# Binding an Oily, Lysine-Flecked Surface

How does a small protein hold a surface that is mostly oil but dotted with charge? The site here offers methionine, leucine, phenylalanine and proline side chains, which favor nonpolar partners. Around them stand lysines and a glutamate, which favor polar or oppositely charged ones. A binder has to serve both.

The target is the nucleoid-associated protein LY01_01296 from Nonlabens, possibly a single domain of it. The binder is an 85-residue minibinder that meets it mainly through two helices. Every structure and outcome below is computed; none has been measured.

Target sequence: MFGDMMGKLKETQAKVEETKNRMNTVLIDEQSSDGLLKVTVTASRQIKNVTVDPELLEDKEQLEDYLVMVTNKALAKAEEIYETEVAAVAKDGMPNIPGMDMFK

Starting binder sequence: MTLYDKKFELFARLFRMAERFERARRRSGSGEAARELLRFIEEAGEIMYDIFVRILVSDDPEEVERAEDELDEIERRFERLRRRA

A model of the two together, with the target as the first chain:
Amino acid sequence: MFGDMMGKLKETQAKVEETKNRMNTVLIDEQSSDGLLKVTVTASRQIKNVTVDPELLEDKEQLEDYLVMVTNKALAKAEEIYETEVAAVAKDGMPNIPGMDMFK
Amino acid sequence: MTLYDKKFELFARLFRMAERFERARRRSGSGEAARELLRFIEEAGEIMYDIFVRILVSDDPEEVERAEDELDEIERRFERLRRRA
Repeated sequence: MFGDMMGKLKETQAKVEETKNRMNTVLIDEQSSDGLLKVTVTASRQIKNVTVDPELLEDKEQLEDYLVMVTNKALAKAEEIYETEVAAVAKDGMPNIPGMDMFK
Repeated sequence: MTLYDKKFELFARLFRMAERFERARRRSGSGEAARELLRFIEEAGEIMYDIFVRILVSDDPEEVERAEDELDEIERRFERLRRRA
């Protein structure tokens, strides 16, 4: 019984690592409300692309403000997705313990 | 001790604590102390599930140590309440 549960956990740990690696390929696109700045990040919080409309190049301060806002929004969404996906895999691999259904 | 080894030591502790919670629930009497113990078991069970998931997904030894401290506190609190019930 105990050894079987620990074996299941080892398998689940491996699936968690696989899922973390897959987060490198999951893309999140965010943009400013006017669409002049677009940012793409991975769910592992790597920035993959930034697209700047030429209109923004005429206002350095506006561009800088947009970069902070849109990039932080993209990274926050990436964090939420990463945590949700990894936690879901972990929870799916949880062994059932009789009488502890409240854990679910 | 590696992080992997530490995690699995804590998983074993979590499984044993869950068994203790189940045993205490089955043996619980009536009265205020017993009701307090059962409320604690329910609340702590949710926290232990969260600890389990956090340990399983974490790559950070300090996060695992913090989770161990939380489990230590749950265990101490459980023992105090169990003795009174």

## Phenylalanines on the two helices

In the starting binder, Phe8 packs against the target's Met6, Leu9 and Lys10. Phe15 covers the target's Phe2, Met5, Met6, Leu9 and Ile97, and Phe52, on helix 2, meets Leu9 and Met94. What happens with F8D, F15V and F52I together?

The mutant ranks far better and becomes the current lead, so all three substitutions are carried forward. Asp8 forms a salt bridge with the target's Lys10, Val15 keeps only Phe2, and Ile52 packs on Met94 and Met100. Perhaps the smaller nonpolar side chains at 15 and 52 fit better than phenylalanine, but the three changes are not separated.

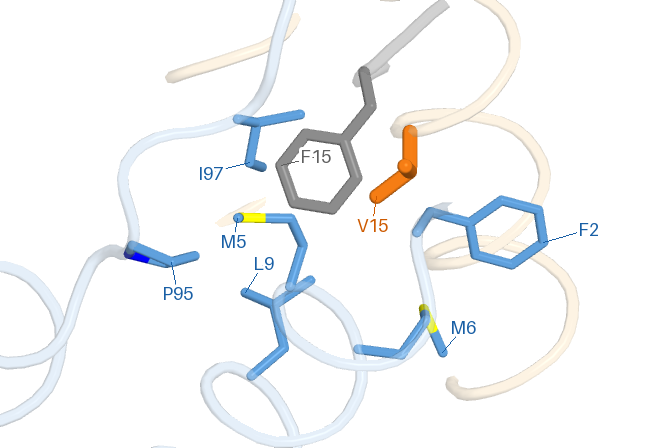
Close-up of F15V, with the old side chain gray, the new one orange and the target's Phe2, Met5, Met6, Leu9, Pro95 and Ile97 blue. Throughout, dashed lines are the polar contacts of just the one model drawn; a bond that most other predictions lack is treated as absent in the text.

## Helix 2 and the loop after it

Tyr49 of the binder now packs on the target's Met94, and Leu56 on Thr12, Gln13 and Ala90. Asp59, in the loop, pairs with Lys20 but sits near the like-charged Glu17. Can Y49M, L56F and D59W improve on that?

Predicted affinity falls far below the lead's, and the lead stands. The model cannot place any of the three new side chains dependably, so there are no contacts to interpret. The added bulk at 56 and 59 may simply not fit.

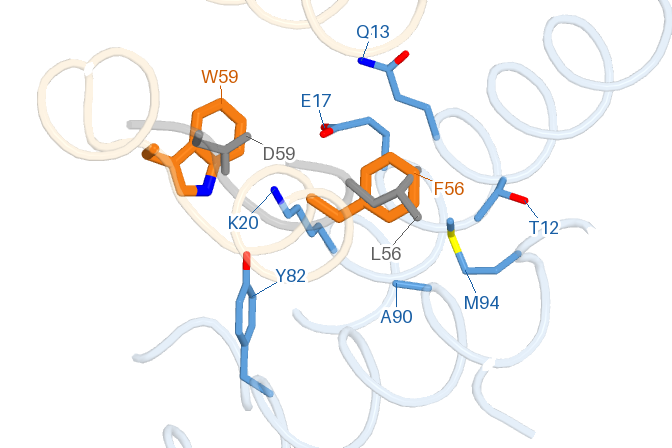
Close-up of L56F and D59W near the target's Thr12, Gln13, Glu17, Lys20, Tyr82, Ala90 and Met94.

What if Tyr49 gives up its side chain altogether? Y49G comes with F21D and E46K. Phe21 only grazes the target's Gly99, and Glu46 lies at the margin of Phe103 and Lys104.

The score hardly moves, and the lead is kept. Gly49 makes only marginal contact with Met94, Met100 and Met102, Lys46 just reaches Gly99, and Asp21 has no lasting partner. Elsewhere, the binder's Leu14 gains packing on Met100, which may offset the smaller residue at 49.

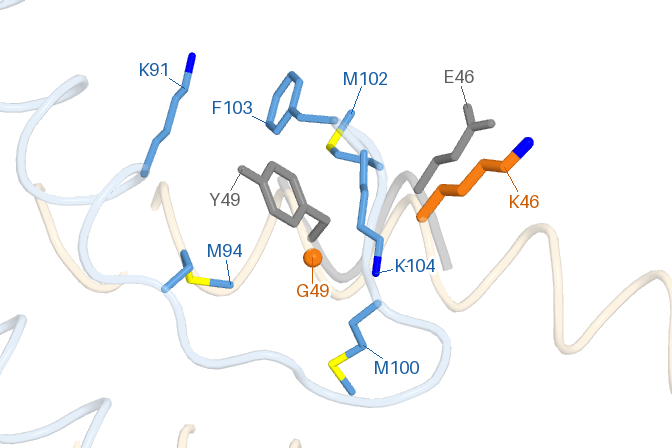
Close-up of Y49G and E46K near the target's Lys91, Met94, Met100, Met102, Phe103 and Lys104.

## Helix 1 between Phe2 and Met100

Along helix 1, Ala12 lightly touches the target's Met6, Ala18 packs on Met100, and Glu19 lies against Phe2. Would A12W, A18S and E19L make more of this stretch?

This mutant is inferior by the score, and its substitutions are dropped. Trp12 does pack on Phe2 and Met6, and Ser18 hydrogen-bonds to the backbone of Pro98 while keeping Met100. Leu19, however, turns to Pro98. Giving up the nonpolar partner Phe2 at position 19 is one possible cost.

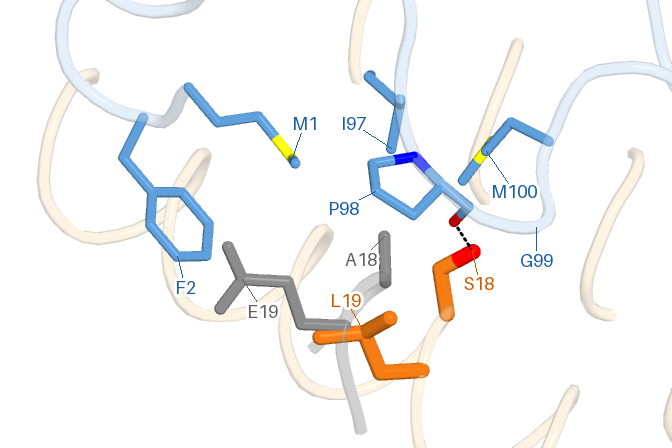
Close-up of A18S and E19L near the target's Met1, Phe2, Ile97, Pro98, Gly99 and Met100.

How small can position 52 become? I52A trims the side chain that packs on the target's Met94 and Met100. With it come D8P, replacing the partner of Lys10, and E19V, again beside Phe2.

Computed binding goes down by a large margin, leaving the lead in place. Ala52 keeps Met94 but not Met100, Pro8 merely brushes Met6, and Val19 lies at the edge of Pro98. Alanine's small size may leave too little nonpolar surface at 52, though the trio cannot be untangled.

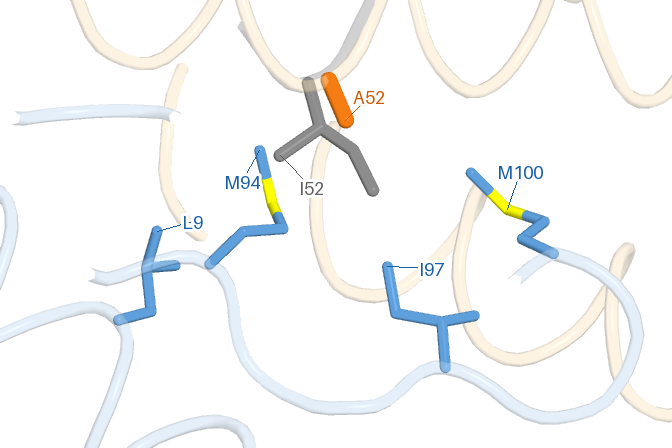
Close-up of I52A near the target's Leu9, Met94, Ile97 and Met100.

Is there room for a large aromatic at position 18? A18Y replaces the alanine on the target's Met100. G45V alters a residue at the fringe of Phe103, and Y49I one that packs on Met94.

The result is level with the lead, which remains. Tyr18 swings to Phe2 and Met5, Ile49 holds Met94, and Val45 just reaches Met102. The binder's Met48 no longer packs on Met100; the nonpolar contacts Tyr18 gains may make up for that.

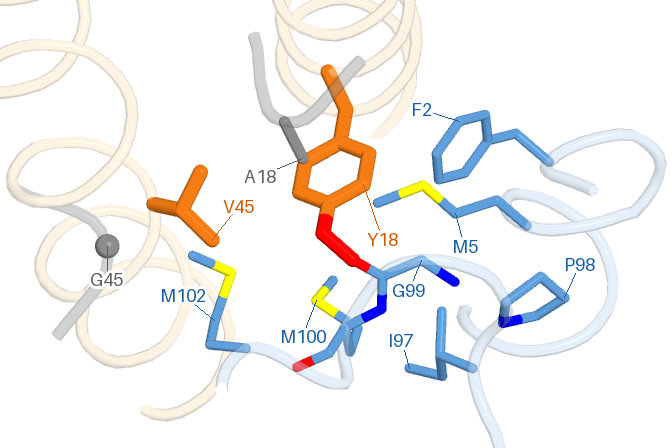
Close-up of A18Y and G45V near the target's Phe2, Met5, Ile97, Pro98, Gly99, Met100 and Met102.

## From Leu9 to the Pro98 loop

Phe11 of the binder packs on the target's Met6 and Leu9, Glu19 on Phe2, while Glu42 has no steady partner. What do F11M, E19M and E42K do?

Predicted affinity rises, and this mutant becomes the new lead, carrying all three substitutions. Met11 stays on Leu9, Met19 covers Phe2 and Met5, and Lys42 packs on Phe103. An uncharged, nonpolar side chain at 19 plausibly suits Phe2 better than glutamate does, but no single change can claim the gain.

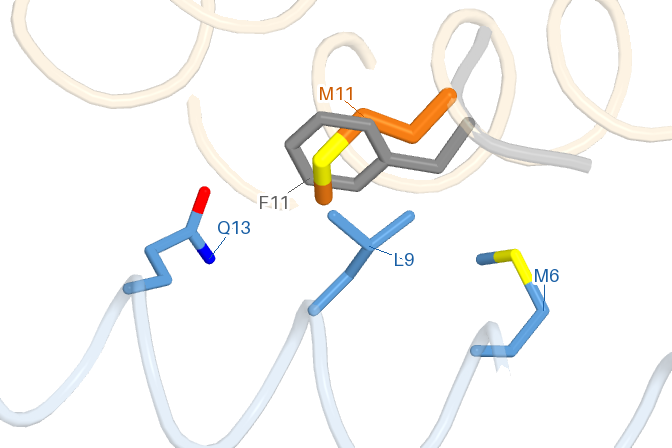
Close-up of F11M near the target's Met6, Leu9 and Gln13.

Does the binder need charge near the target's closing loop? E22A changes a residue packed on Pro98, R25N one that barely meets Met102, and G45A one on the fringe of Gly99 and Met100.

The mutant scores about the same, so the lead is unchanged. Ala22 still packs on Pro98, Asn25 now packs on Met102, and Ala45 on Met100, while the binder's Val53 lets go of Met94. Small nonpolar gains and losses may cancel.

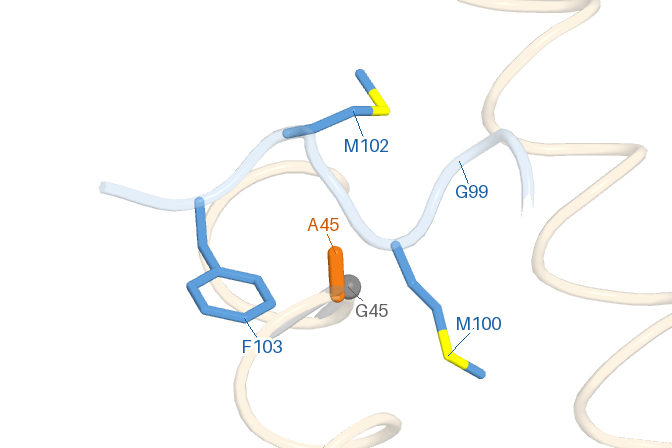
Close-up of G45A near the target's Gly99, Met100, Met102 and Phe103.

If valine at 15 is smaller than the original phenylalanine, is smaller still an option? V15G tests the spot over the target's Phe2, Met5 and Met6. It is joined by A12H, beside Phe2 and Met6, and L14V, at the margin of Met100.

Against the lead, this mutant ranks worse and goes no further. His12 keeps both of its partners and Val14 stays marginal, but Gly15 has only faint contact with its three. Glycine has no side chain to cover those nonpolar residues, a likely part of the loss.

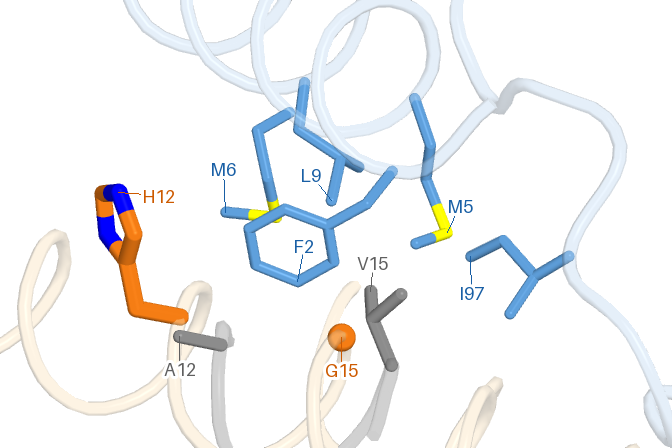
Close-up of V15G and A12H near the target's Phe2, Met5, Met6, Leu9 and Ile97.

## Helix 2 over Met94, with Lys20 nearby

In the lead, Tyr49 packs on the target's Met94 and Lys104, Val53 on Lys91 and Met94, and Glu22 on Pro98. Do Y49W, V53E and E22V strengthen the grip?

The new version scores below the lead and is set aside. Trp49 spreads over Met94, Pro95, Ile97, Met100 and Lys104, Glu53 keeps Met94 but not Lys91, and Val22 shifts to Gly99. The binder's Met48 and Ile52 both leave Met100. With contacts both won and lost, they do not explain the drop.

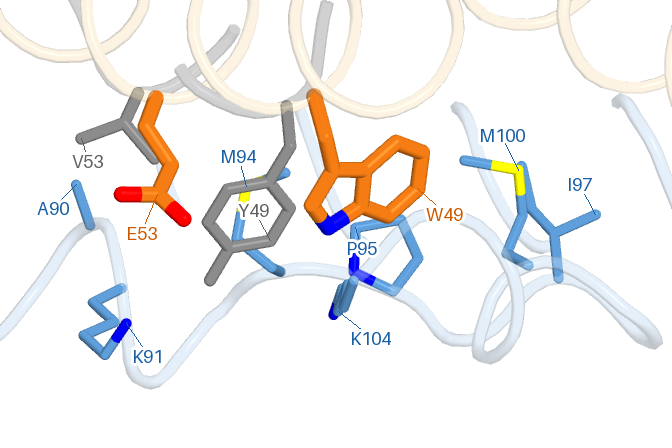
Close-up of Y49W and V53E near the target's Ala90, Lys91, Met94, Pro95, Ile97, Met100 and Lys104.

Must Asp59 carry a charge to satisfy the target's Lys20? D59S asks this, alongside K42D, where lysine packs on Phe103, and I41V, at a position without a steady contact.

No real change appears in the ranking, and the lead holds. Ser59 hydrogen-bonds to Lys20, Asp42 finds no steady partner, and neither does Val41. Serine's polarity may be enough to replace the salt bridge here.

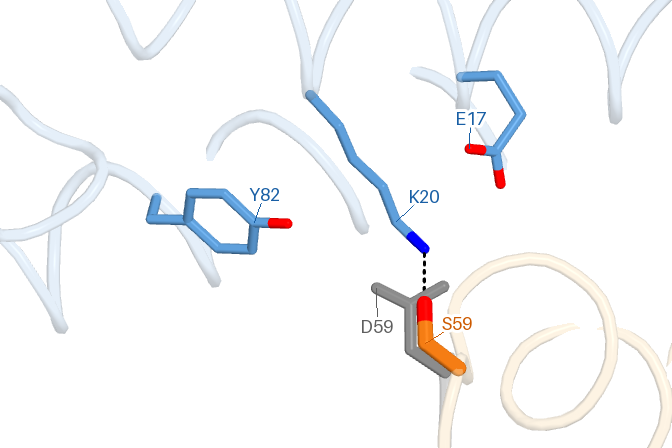
Close-up of D59S near the target's Glu17, Lys20 and Tyr82.

Can position 45 take a full leucine? G45L starts from a glycine at the edge of the target's Gly99 and Met100. A18S alters a residue packed on the same pair, and M11N one packed on Leu9.

By the score, this mutant and the lead are near equals, and nothing is carried over. Leu45 packs on Gly99, Met100 and Phe103, Asn11 stays on Leu9, and Ser18 only skims Ile97 and Pro98. The nonpolar surface of Leu45 may compensate for what Ser18 gives up.

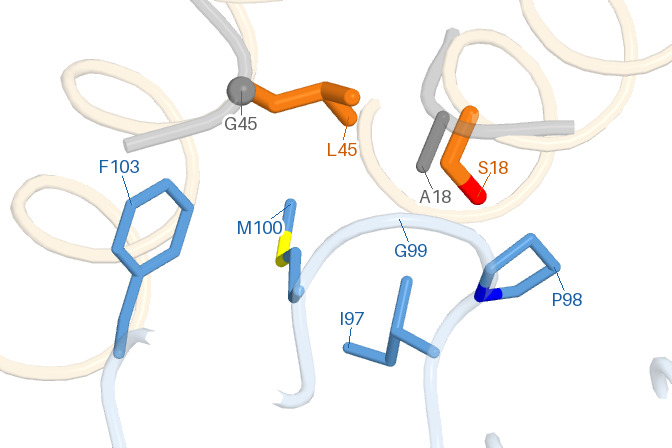
Close-up of G45L and A18S near the target's Ile97, Pro98, Gly99, Met100 and Phe103.

## Helix 1 over Phe2, Met5 and Met6

What does one more carbon at position 15 bring? V15I extends the side chain on the target's Phe2, Met5 and Met6. D8R reverses the charge facing Lys10, and F21Y changes a residue that grazes Gly99.

Computed binding stays roughly where it was, as does the lead. Ile15 keeps its partners and adds Leu9, Arg8 packs on Lys10 despite their like charges, and Tyr21 has no steady contact. Isoleucine resembles valine in size and polarity, which fits the even result.

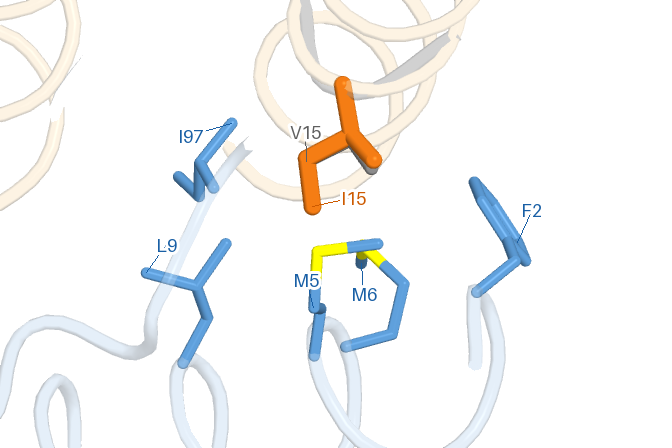
Close-up of V15I near the target's Phe2, Met5, Met6, Leu9 and Ile97.

Would a lysine at 56 find polar partners? L56K replaces the leucine on the target's Gln13 and Ala90. V57A trims a residue that packs on Val86 and hydrogen-bonds to Lys20 through its backbone, and M11L alters the one on Leu9.

It ranks far worse, and the lead survives. Lys56 does hydrogen-bond to Ala90's backbone, and its own backbone bonds to Gln13. Ala57 keeps the Lys20 bond without packing on Val86, and Leu11 only touches Met6. A charged side chain may suit the nonpolar side of position 56 poorly.

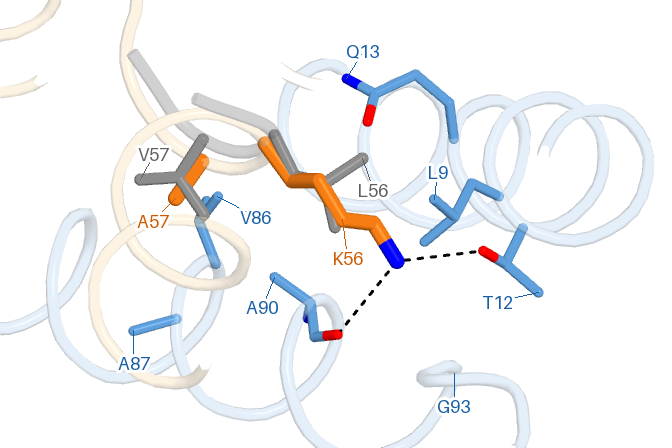
Close-up of L56K and V57A near the target's Leu9, Thr12, Gln13, Val86, Ala87, Ala90 and Gly93.

How does position 15 take the largest aromatic? V15W is combined with A12D, beside the target's Phe2 and Met6, and K42L, which replaces the lysine on Phe103.

Predicted affinity drops steeply, so the lead keeps its valine. Trp15 reaches Phe2, Met5, Ile97 and Pro98 but not Met6. Asp12 is marginal to Met6, Leu42 to Met102, and the binder's Ala18 no longer packs on Gly99 or Met100. Tryptophan's bulk may push neighboring contacts aside.

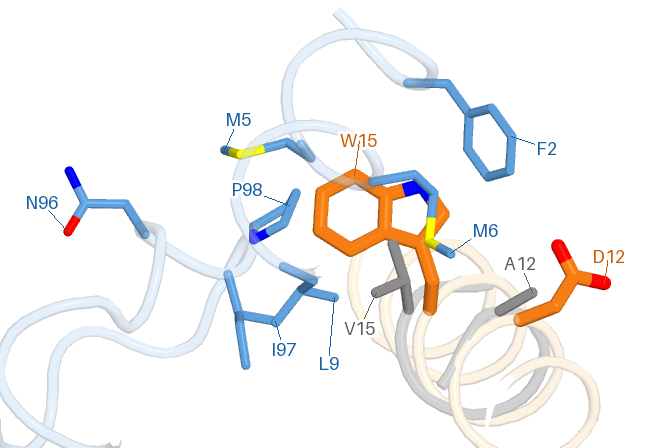
Close-up of V15W and A12D near the target's Phe2, Met5, Met6, Leu9, Asn96, Ile97 and Pro98.

## Val57, Tyr49 and their neighbors

V57A returns in different company: K7D, where lysine lies at the margin of the target's Gln13, and E46Q, where glutamate packs on Phe103. How does alanine at 57 fare now?

The mutant is again inferior, though less severely than the earlier one with this substitution. Ala57 makes only slight contact with Val16, Lys20, Val86 and Ala87, Gln46 moves to Met102, and Asp7 stays marginal. Less nonpolar surface at 57 is a reasonable suspect, but not an isolated one. The lead stays.

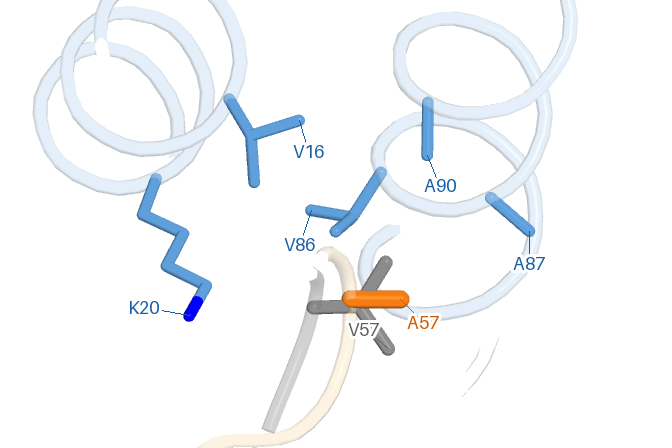
Close-up of V57A near the target's Val16, Lys20, Val86, Ala87 and Ala90.

Does the binder need tyrosine's hydroxyl at 49, or isoleucine's shape at 52? Y49F and I52L probe residues packed on the target's Met94, with Lys104 also under Tyr49 and Met100 under Ile52. F21N joins them near Gly99.

The score barely distinguishes this mutant from the lead, which is retained. Phe49 packs on Lys91, Met94 and Met102, Leu52 adds Leu9 to its partners, and Asn21 hydrogen-bonds to Gly99's backbone. Leucine matches isoleucine in size and polarity, consistent with a tie.

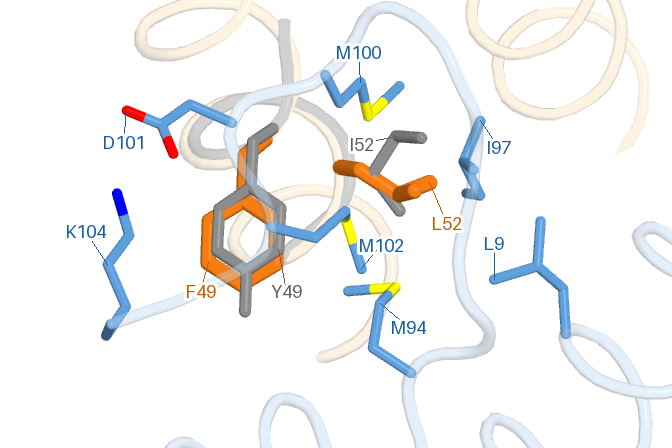
Close-up of Y49F and I52L near the target's Leu9, Met94, Ile97, Met100, Asp101, Met102 and Lys104.

And a shorter, branched residue at 49? Y49V replaces the tyrosine on the target's Met94 and Lys104, along with A12L, beside Phe2 and Met6, and R16F, which changes an arginine packed on Phe2.

This combination ranks far worse, and the lead is untouched. Val49 packs on Met100 instead, Phe16 only grazes Phe2, and Leu12 keeps both old partners. Leucine's extra size at 12 could be a burden, but the contacts leave the cause open.

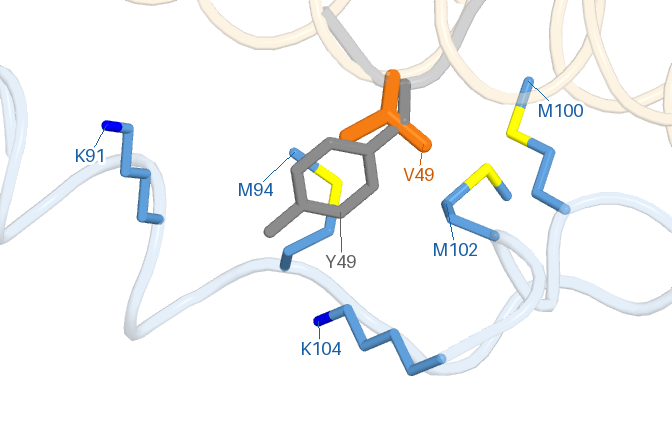
Close-up of Y49V near the target's Lys91, Met94, Met100, Met102 and Lys104.

## The whole interface

The overall best is the mutant that introduced F11M, E19M and E42K on top of F8D, F15V and F52I. It is predicted to rank far better than the starting binder, with a confidently modelled interface.

Final binder sequence: MTLYDKKDELMARLVRMAMRFERARRRSGSGEAARELLRFIKEAGEIMYDIIVRILVSDDPEEVERAEDELDEIERRFERLRRRA

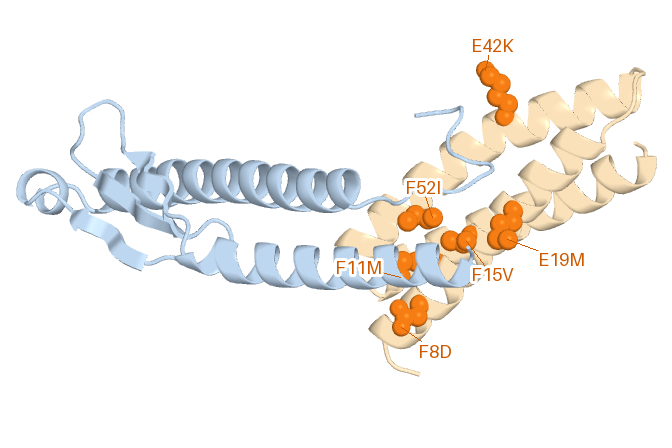
The whole final complex, with the target pale blue, the binder pale orange and the side chains that differ from the start shown as orange spheres.

## What this target wants from a binder

The predictions favor a medium-sized nonpolar side chain at 15, over the target's Phe2, Met5 and Met6. Valine and isoleucine score alike, while glycine and tryptophan appear only in losing mutants. Position 52, near Met94 and Met100, follows a similar pattern: isoleucine and leucine serve, and alanine sits in a far worse combination. At 19, methionine covers Phe2 and Met5, while the leucine and valine mutants lose that contact and rank lower.

Alanine at 12, leucine at 56 and valine at 57 are best left alone, since every mutant that changes them does worse, though always with other substitutions present. Position 59 favors a polar partner for Lys20, either aspartate or serine. Position 8 accepts aspartate or arginine, so the salt bridge to Lys10 seems dispensable.

Positions 21 and 45 are forgiving, and 49 tolerates glycine, isoleucine or phenylalanine in some combinations. What the predictions warn against is excess bulk at 15, too little side chain at 15 or 52, and the assumption that more contacts must mean stronger binding.